# Nanobody mutations against Otophysi exodeoxyribonuclease III

Target, exodeoxyribonuclease III from Otophysi (possibly a single domain): MCFTNLISLLMRLFGWIYRKVMISDDGVETPVFFDLETTGLDTSTCDIVQLSAISGENSFNAYMLPRCRMTDGAARVTGLTVHDGTLHLHRRPVSTTPHRQALTGFISFLKTVNRPFLVGHNSIRFDWPILMRVLKEFGLSEEFGEVVSGCVDTLSMSREMFRLERYSQPFLVLHFLRQTYGAHDATEDARTLQELYGVWKPS

Starting nanobody, numbered sequentially along the chain: QVQLVESGGGLVQAEGSLRLSCLVSGDTSDILSMGWYRQAPGKQREFVARIFSSGKTEYADSVRGRFTISKDNSKKTLYLQMGSLQPEDTAVYYCRLWAWSIYWGQGTQVTVSS

Modelled complex:
């Protein structure tokens, strides 16, 4: 594949995204990039283990001791395990926050952002239903809904805008940013998503 | 999939009133919030008002107390009642809808003469 052809394609696709997607040009609404790590893939029953969010230079991260068992698959891909009632990341203990406190902390972080909206990858099918269910469980849905104006799903957005082989975040990051990164760390996933969104550059 | 059609713009004298409407059609199952933005000649597009799914509203300082945003879910219509209009309110007004993506209408011209 010719190097020049790829750059030309990226520049054309970037211009097309810029015209079609989201342009927030007045500083009134600010994207907050977020990601969850969970105990499993069943959005109706899994529990949140890590919630990360990034907006500009500011970040939020909370680990939570899961209230249900980590599946073997989730443990393998995330490096998160529970041993003797303690959460470990890659076999090192990490500090956790009770779910209510982590969620109220997340809402407080969002309140520091001018008119925040959430940006996540595959969030329609995964992150959002889980987040909404857990927020409801702790009676926080109304407080959250009064702070966040909306949620954008970059998987759906990229599928509308591009004709690509894949639309996973690792593939998009490699395709548009020429980078590889470690998937399934919510802080890293949120950071790379912010970088990818910046290349698409809504204004 | 989703279409937004604004109406109700026009020419009005200063201190007058207008009501803008935005008809929403298509798949709207996951609307999170809706709002109005405006763009005056030579300026960047700016926020005017929005309404969240909870019913909570927000207004730009320049329109607070003069404009009222509302919605009628049964008619799938977003409204902007504009009162005490001033020449500075002259702009193209755009409807915006937040769902799993962002949608804009084509805009409706509002011109306020002195």
């Amino acid at each position: 594949m010719c190097f020049t052809n790829l750059i030309s394609l990226l520049m054309r696709l970037f211009g097309w995204i810029y015209r079609k997607v989201m342009i927030s040009d007045d500083g009134v609404e600010t994207p907050v990039f977020f990601d969850l790590e969970t105990t499993g893939l069943d959005t109706s029953t899994c529990d949140i283990v890590q919630l990360s969010a990034i907006s500009g230079e500011n970040s939020f991260n909370a680990y939570m001791l899961p209230r249900c068992r980590m599946t073997d698959g989730a443990a393998r891909v995330t490096g998160l395990t529970v041993h003797d009632g303690t959460l470990h990341l890659h076999r090192r203990p990490v500090s956790t926050t009770p779910h209510r406190q982590a969620l109220t902390g997340f809402i407080s972080f969002l309140k520091t952002v001018n008119r925040p909206f959430l940006v996540g990858h595959n969030s329609i099918r995964f992150d959002w239903p889980i987040l909404m269910r857990v927020l409801k469980e702790f009676g926080l849905s109304e407080e959250f809904g009064e702070v966040v104006s909306g949620c954008v799903d970059t998987l759906s957005m990229s599928r509308e805008m591009f004709r690509l082989e894949r639309y996973s975040q690792p593939f998009l990051v490699l395709h548009f940013l020429r980078q590889t990164y470690g998937a399934h760390d919510a802080t890293e996933d949120a950071r790379t998503l912010q970088e990818l969104y910046g290349v698409w550059k809504p204004s | 999939q989703v279409q937004l059609v604004e109406s109700g713009g026009g020419l009005v004298q200063a201190e007058g009133s207008l009501r803008l409407s935005c008809l929403v059609s298509g798949d709207t199952s996951d609307i999170l919030s809706m709002g109005w933005y405006r763009q005056a000649p030579g300026k960047q597009r700016e926020f005017v008002a929005r309404i969240f799914s909870s019913g909570k509203t927000e207004y730009a300082d320049s329109v607070r107390g003069r404009f009222t945003i509302s919605k009628d879910n049964s008619k799938k219509t977003l409204y902007l009642q504009m009162g005490s209009l001033q020449p500075e309110d002259t702009a193209v007004y755009y409807c915006r809808l937040w769902a799993w993506s962002i949608y804009w209408g084509q805009g409706t011209q509002v011109t306020v003469s002195s």

All structures and binding changes here are computed predictions, not laboratory measurements.

## Trial 1: Leu32→Thr + Arg96→Tyr

Leu32→Thr + Arg96→Tyr yields a looser predicted binder than the starting design, which remains the template (the best design so far). In the template, CDR1 Leu32 packs against target Trp128 and Gly150, and CDR3 Arg96 forms a salt bridge with target Glu29. The variant cannot be placed reliably on the target. Losing either the hydrophobic contact or the charge pair could be responsible.

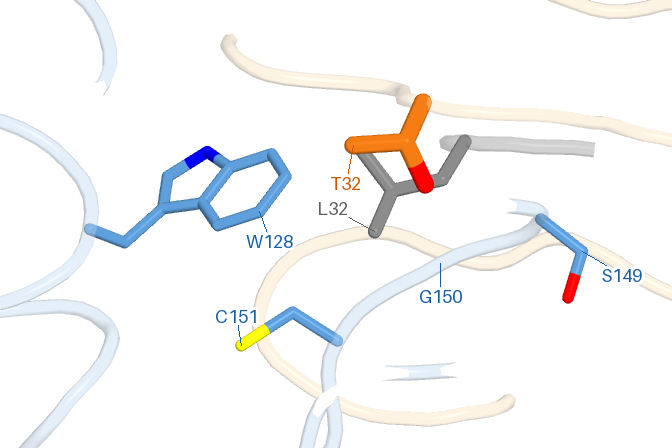
Leu32→Thr near target Trp128 and Gly150, with the old side chain gray, the new one orange and target residues blue. Throughout, dashed lines are the polar contacts of just the one model drawn; a bond that most other predictions lack is treated as absent in the text.

## Trial 2: Leu32→Ile + Ser101→Glu

With Leu32→Ile + Ser101→Glu in place, predicted binding is about the same, and the template stays. Ile32 keeps target Trp128 and reaches Met132 and Gly145. CDR3 residue 101 goes from grazing target Glu160 to packing on Ile124. The binder shifts, gaining hydrogen bonds elsewhere while Ser33 loses its hold on target Ser149, so gains and losses may cancel.

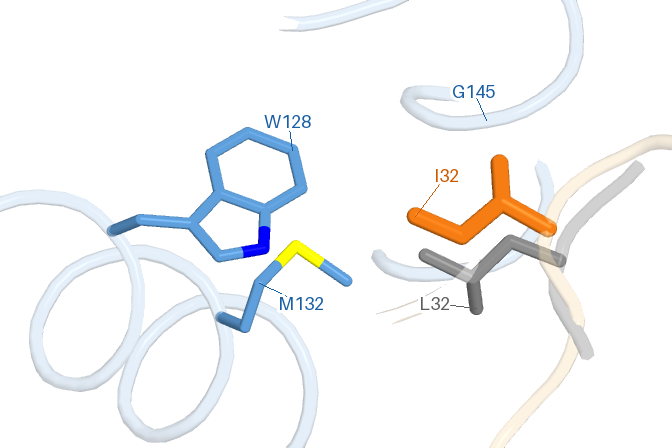
Leu32→Ile beside target Trp128, Met132 and Gly145, with the old binder laid onto the new pose.

## Trial 3: Phe52→Met

The Phe52→Met variant is predicted to bind much like the template and is not kept. In CDR2, Phe52 lies against target Val148 and Ser149, while the flexible methionine touches only Ser149. Binder Arg50 also stops packing on that serine. The aromatic ring appears dispensable in this setting.

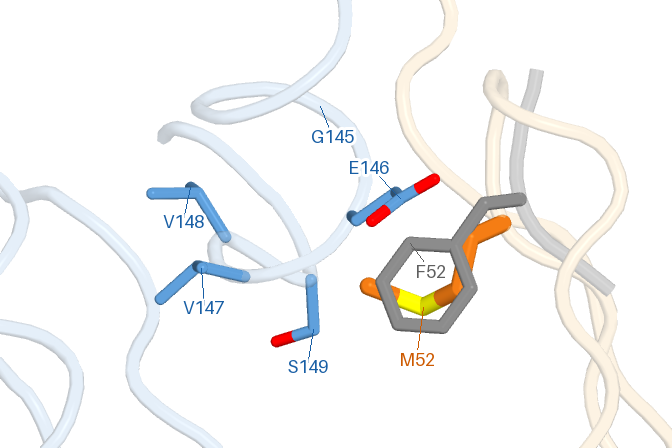
Phe52→Met beside target Val148 and Ser149.

## Trial 4: Ser33→Arg + Phe52→Asn

For the binder carrying Ser33→Arg + Phe52→Asn, predicted association is disfavored relative to the template. CDR1 Ser33 normally hydrogen-bonds to the backbone of target Ser149, and Phe52 covers the same loop. No dependable pose emerges. Arginine may crowd the loop, or asparagine may be too polar to cover it.

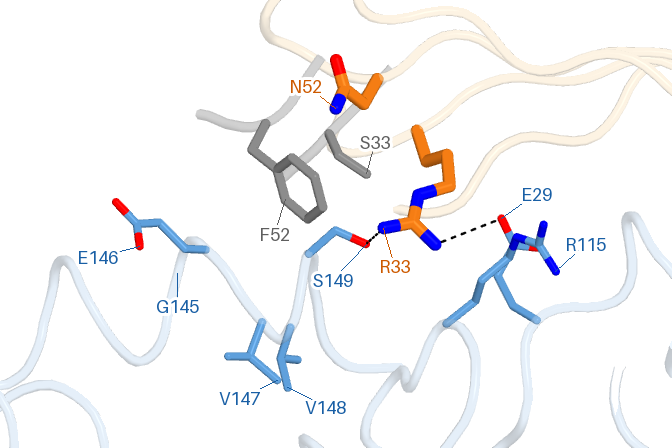
Ser33→Arg + Phe52→Asn near target Val148 and Ser149.

## Trial 5: Glu58→Asp

Glu58→Asp raises predicted affinity and becomes the template. Shortening this CDR2 side chain breaks its salt bridge with target Arg115. Meanwhile, binder Lys56 gains a salt bridge with target Glu146, and Tyr37 packs on target Val28. Binder Arg50 loses its pairing with target Glu29 and its packing on Ser149, but also escapes the like charge of Arg115. The benefit presumably comes from these indirect changes.

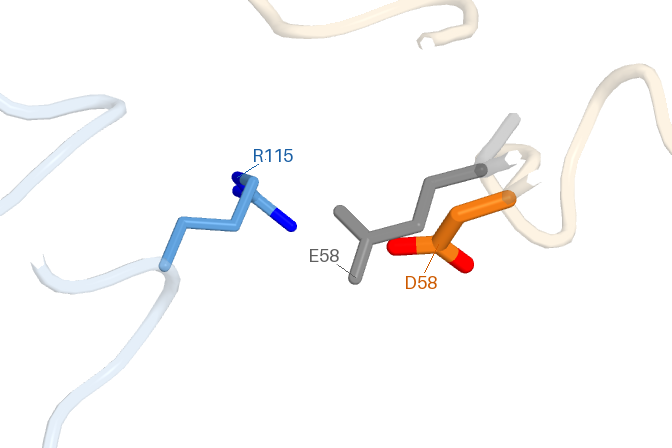
Glu58→Asp near target Arg115.

## Trial 6: Leu32→Val + Arg96→Asn

Introducing Leu32→Val + Arg96→Asn is a major setback for predicted binding, and no reliable pose is found. Valine has less reach toward target Trp128, and neutral asparagine cannot form the salt bridge with target Glu29. Both poor variants at position 96 remove the positive charge, but both also change Leu32, so the cause is unresolved.

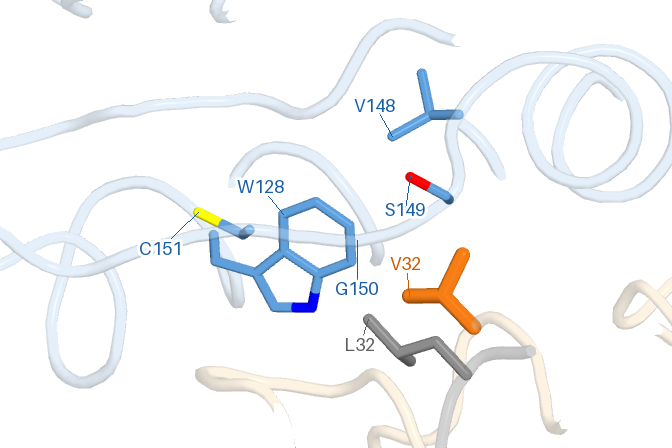
Leu32→Val near target Trp128 and Gly150.

## Trial 7: Leu32→Asp + Trp98→Gly

Leu32→Asp + Trp98→Gly gives a far looser predicted binder. In the template, CDR3 Trp98 hydrogen-bonds to target Glu29 and packs on Phe117, Ser149 and Gly150. Glycine removes that whole side chain, while aspartate puts a charge where leucine meets target Trp128. Either could explain why the variant finds no convincing pose.

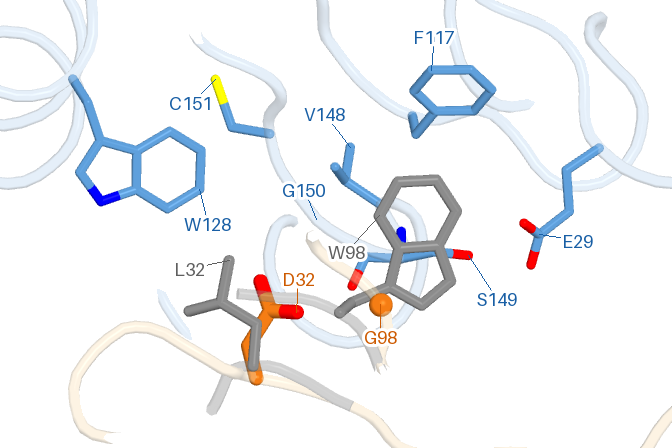
Trp98→Gly + Leu32→Asp, laid onto the template's pose, near target Glu29, Phe117, Trp128 and Gly150.

## Trial 8: Phe52→Met

With Phe52→Met on the Asp58 template, predicted binding is weaker, and the mutation is dropped. Here Phe52 rests on target Glu146, whereas methionine contacts Ser149. The pose shifts, and binder Asp58 pairs with target Arg115 while Lys56 loses its salt bridge with Glu146. That exchange may undo the benefit of trial 5.

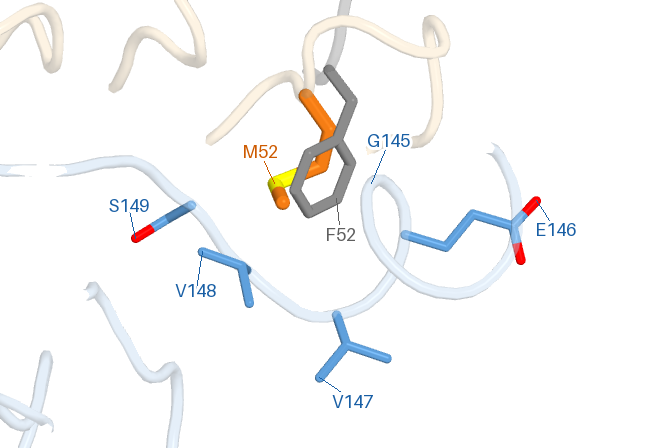
Phe52→Met beside target Glu146 and Ser149.

## Trial 9: Ser53→Ile + Ser101→Leu

The Ser53→Ile + Ser101→Leu variant is predicted to bind more tightly and becomes the template. Neither serine makes much contact. Now CDR2 Ile53 packs on target Trp128, and Leu101 lies against the target helix at Ser156, Met157 and Glu160. Binder Leu32 lets go of Trp128, and Trp98 loses its hydrogen bond to target Glu29. The added hydrophobic packing probably outweighs these losses, though neither mutation can be credited alone.

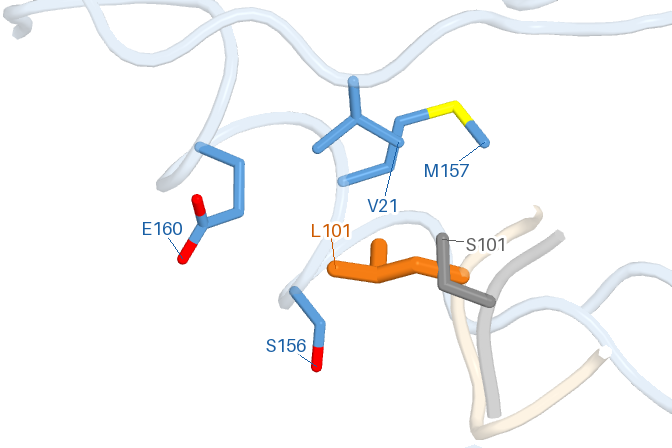
Ser101→Leu against target Ser156, Met157 and Glu160.

## Trial 10: Phe52→Met

For the binder carrying Phe52→Met alongside Ile53 and Leu101, predicted association is favored, and this becomes the template. Residue 52 moves from target Glu146 and Val147 to Val147 and Val148. Neighboring Ile53 gains a backbone hydrogen bond with target Gly145 and packs on Gly145 and Val148. Methionine's flexibility may let CDR2 settle closer once isoleucine is present. The same mutation is neutral, harmful or helpful depending on its background.

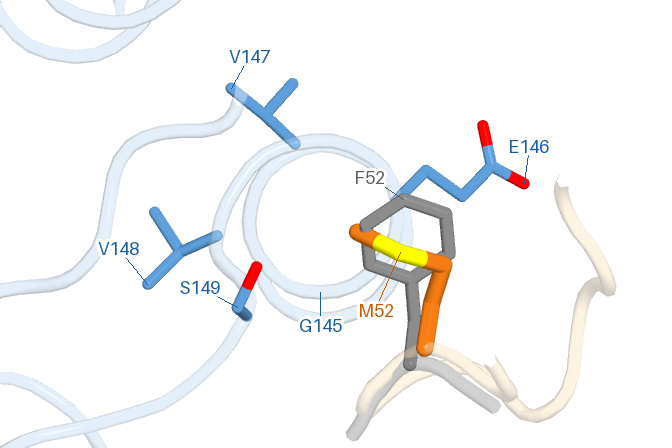
Phe52→Met beside target Val147 and Val148.

## Trial 11: Tyr103→Met

Tyr103→Met sharply lowers predicted affinity and is discarded. This CDR3 tyrosine has no persistent target contact, and methionine only brushes target Lys20. Binder Lys56 loses its salt bridge with target Glu146, but the contacts hardly explain so large a drop. Tyr103 may support the shape of CDR3.

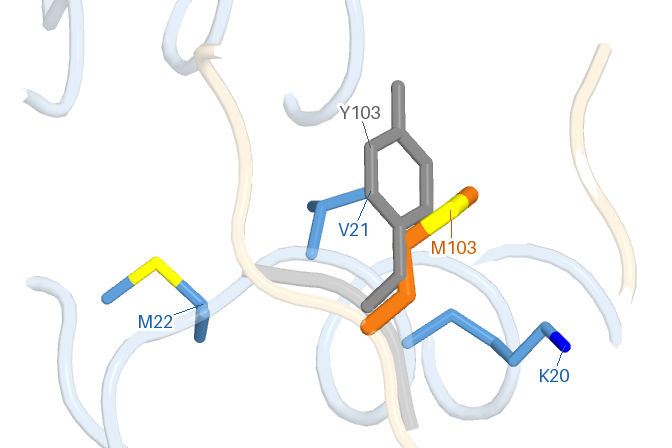
Tyr103→Met near target Lys20.

## Trial 12: Ser33→Asn + Lys56→Arg

Introduced together, Ser33→Asn + Lys56→Arg are a large setback for predicted binding. Asn33 keeps the hydrogen bond to target Ser149, and CDR2 Arg56 keeps the salt bridge with target Glu146. However, binder Ile53 and Ser54 both lose backbone hydrogen bonds with target Gly145, and Arg50 approaches the like-charged target Arg115. The larger side chains may prop CDR2 away from the target.

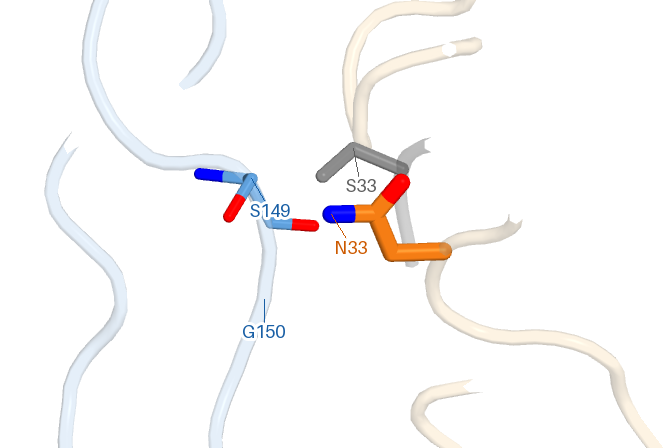
Ser33→Asn beside target Ser149 and Gly150.

## Trial 13: Ser29→Phe + Ser33→Gly

Ser29→Phe + Ser33→Gly yields a tighter predicted binder and is carried forward. CDR1 Phe29 reaches target Ile124, where serine has no steady contact. Gly33 gives up the hydrogen bond to target Ser149. As the pose shifts, binder Ile53 gains a backbone hydrogen bond with target Val148 and Ile102 moves from target Phe117 to Met157, while the Lys56 salt bridge is lost. Glycine may permit a closer approach, although Phe29 could also account for the gain.

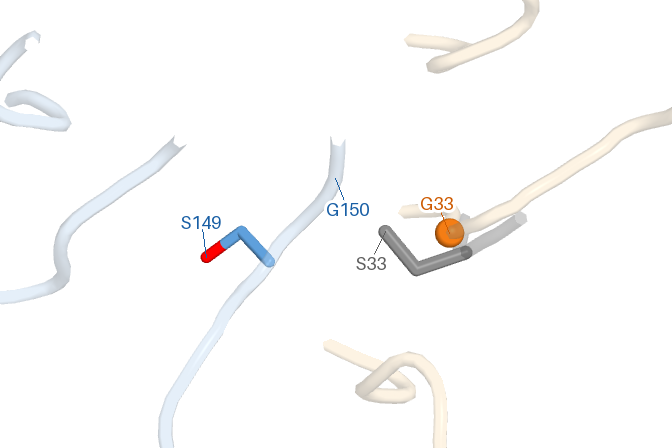
Ser33→Gly beside target Ser149 and Gly150.

## Trial 14: Met52→Arg + Ile53→Thr

With Met52→Arg + Ile53→Thr in place, predicted binding is far weaker, and the pose becomes uncertain. In the template, Met52 touches target Glu146, while Ile53 packs on target Trp128, Gly145 and Val148 through Gly150. Arginine could in principle pair with Glu146, but a charge beside a smaller, polar threonine probably suits this largely nonpolar patch poorly.

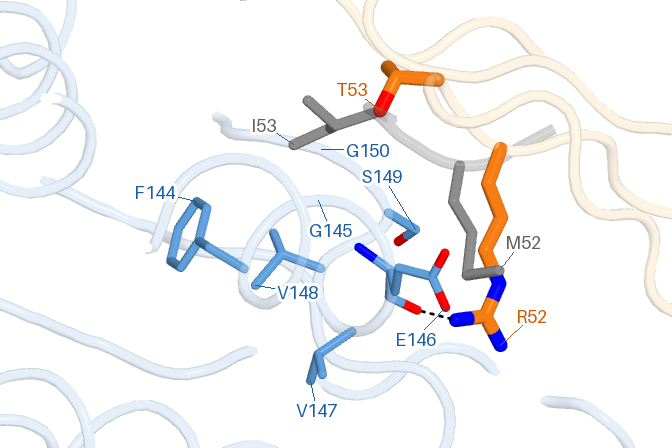
Met52→Arg + Ile53→Thr near the target stretch from Phe144 to Gly150.

## Trial 15: Met34→Pro + Trp98→Leu

The Met34→Pro + Trp98→Leu variant is predicted to bind more tightly and becomes the template. CDR1 residue 34 makes no lasting target contact in either form. Leu98 touches fewer residues than tryptophan, but keeps target Phe117 and Gly150 and adds a backbone hydrogen bond with Cys151. Binder Gly33 gains another with target Ser149, while Phe29 and Leu32 lose packing. A smaller side chain, a stiffer CDR1 or both may help the backbones meet.

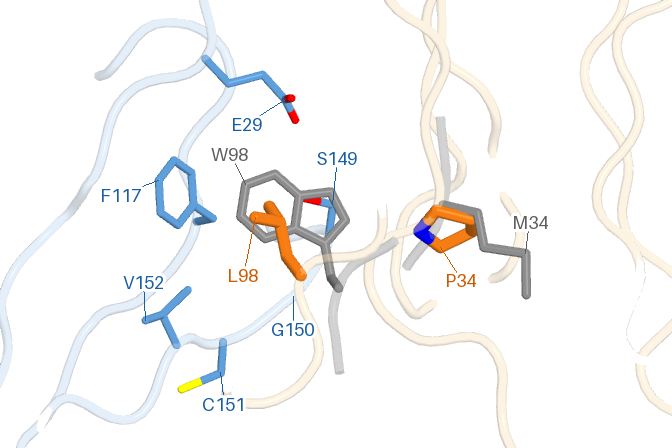
Trp98→Leu + Met34→Pro near target Phe117, Ser149, Gly150 and Cys151.

## Trial 16: Asp58→Glu + Trp100→Phe

For the binder carrying Asp58→Glu + Trp100→Phe, predicted association is on par with the template, which stays. In CDR3, Phe100 reproduces tryptophan's packing on target Ile124 and Trp128 and its backbone hydrogen bonds with Cys151 and Asp153, suggesting that either ring serves. Glu58 forfeits the salt bridge that Asp58 now makes with target Arg115, perhaps offset by new hydrogen bonds from binder Arg50 to the target backbone.

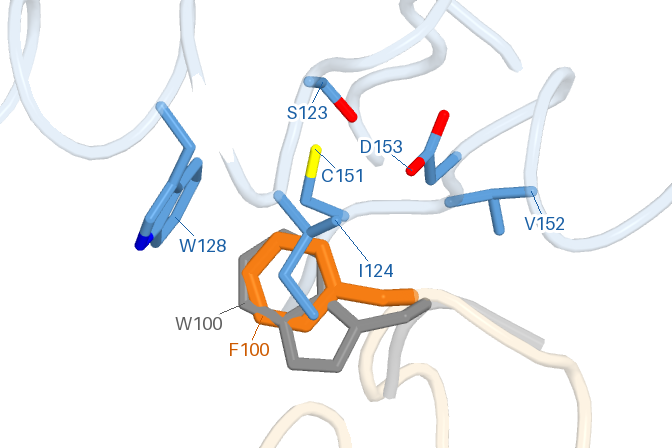
Trp100→Phe against target Ile124, Trp128, Cys151 and Asp153.

## Final design

The best design comes from trial 15 and is predicted to bind far better than the start, with a confidently modelled interface. It carries Ser29→Phe + Ser33→Gly + Met34→Pro + Phe52→Met + Ser53→Ile + Glu58→Asp + Trp98→Leu + Ser101→Leu.

Final sequence: QVQLVESGGGLVQAEGSLRLSCLVSGDTFDILGPGWYRQAPGKQREFVARIMISGKTDYADSVRGRFTISKDNSKKTLYLQMGSLQPEDTAVYYCRLLAWLIYWGQGTQVTVSS

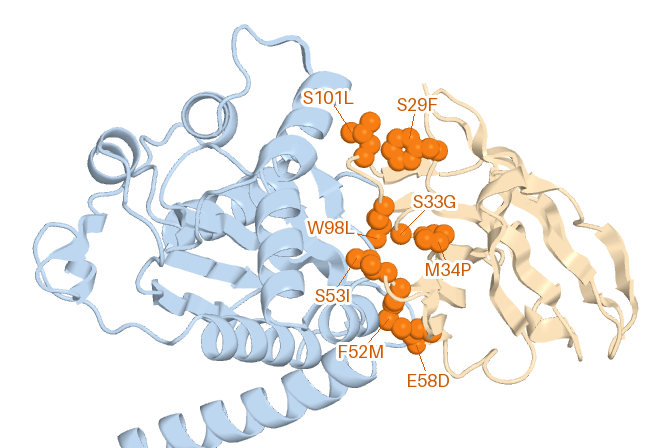
The final complex, with the target pale blue, the binder pale orange and side chains that differ from the start as orange spheres.

## What this target wants

The predictions favor close backbone pairing along target Gly145 to Asp153, supplied by binder positions 33, 53, 54, 98 and 100. Around it they favor a small residue at 33 and hydrophobic side chains: Met52 together with Ile53 near target Val148 and Trp128, Leu98 on Phe117, an aromatic at 100 on Ile124 and Trp128, and Leu101 and Ile102 on Met157. Charge pairs complete the interface, with binder Arg50 and Arg96 facing target Glu29, and Asp58 facing target Arg115.

The predictions disfavor replacing Tyr103 with methionine. They also argue against larger residues at 33, polar residues at 32 and 52, threonine at 53, glycine at 98 and a neutral residue at 96, although these are all tested only in paired mutations.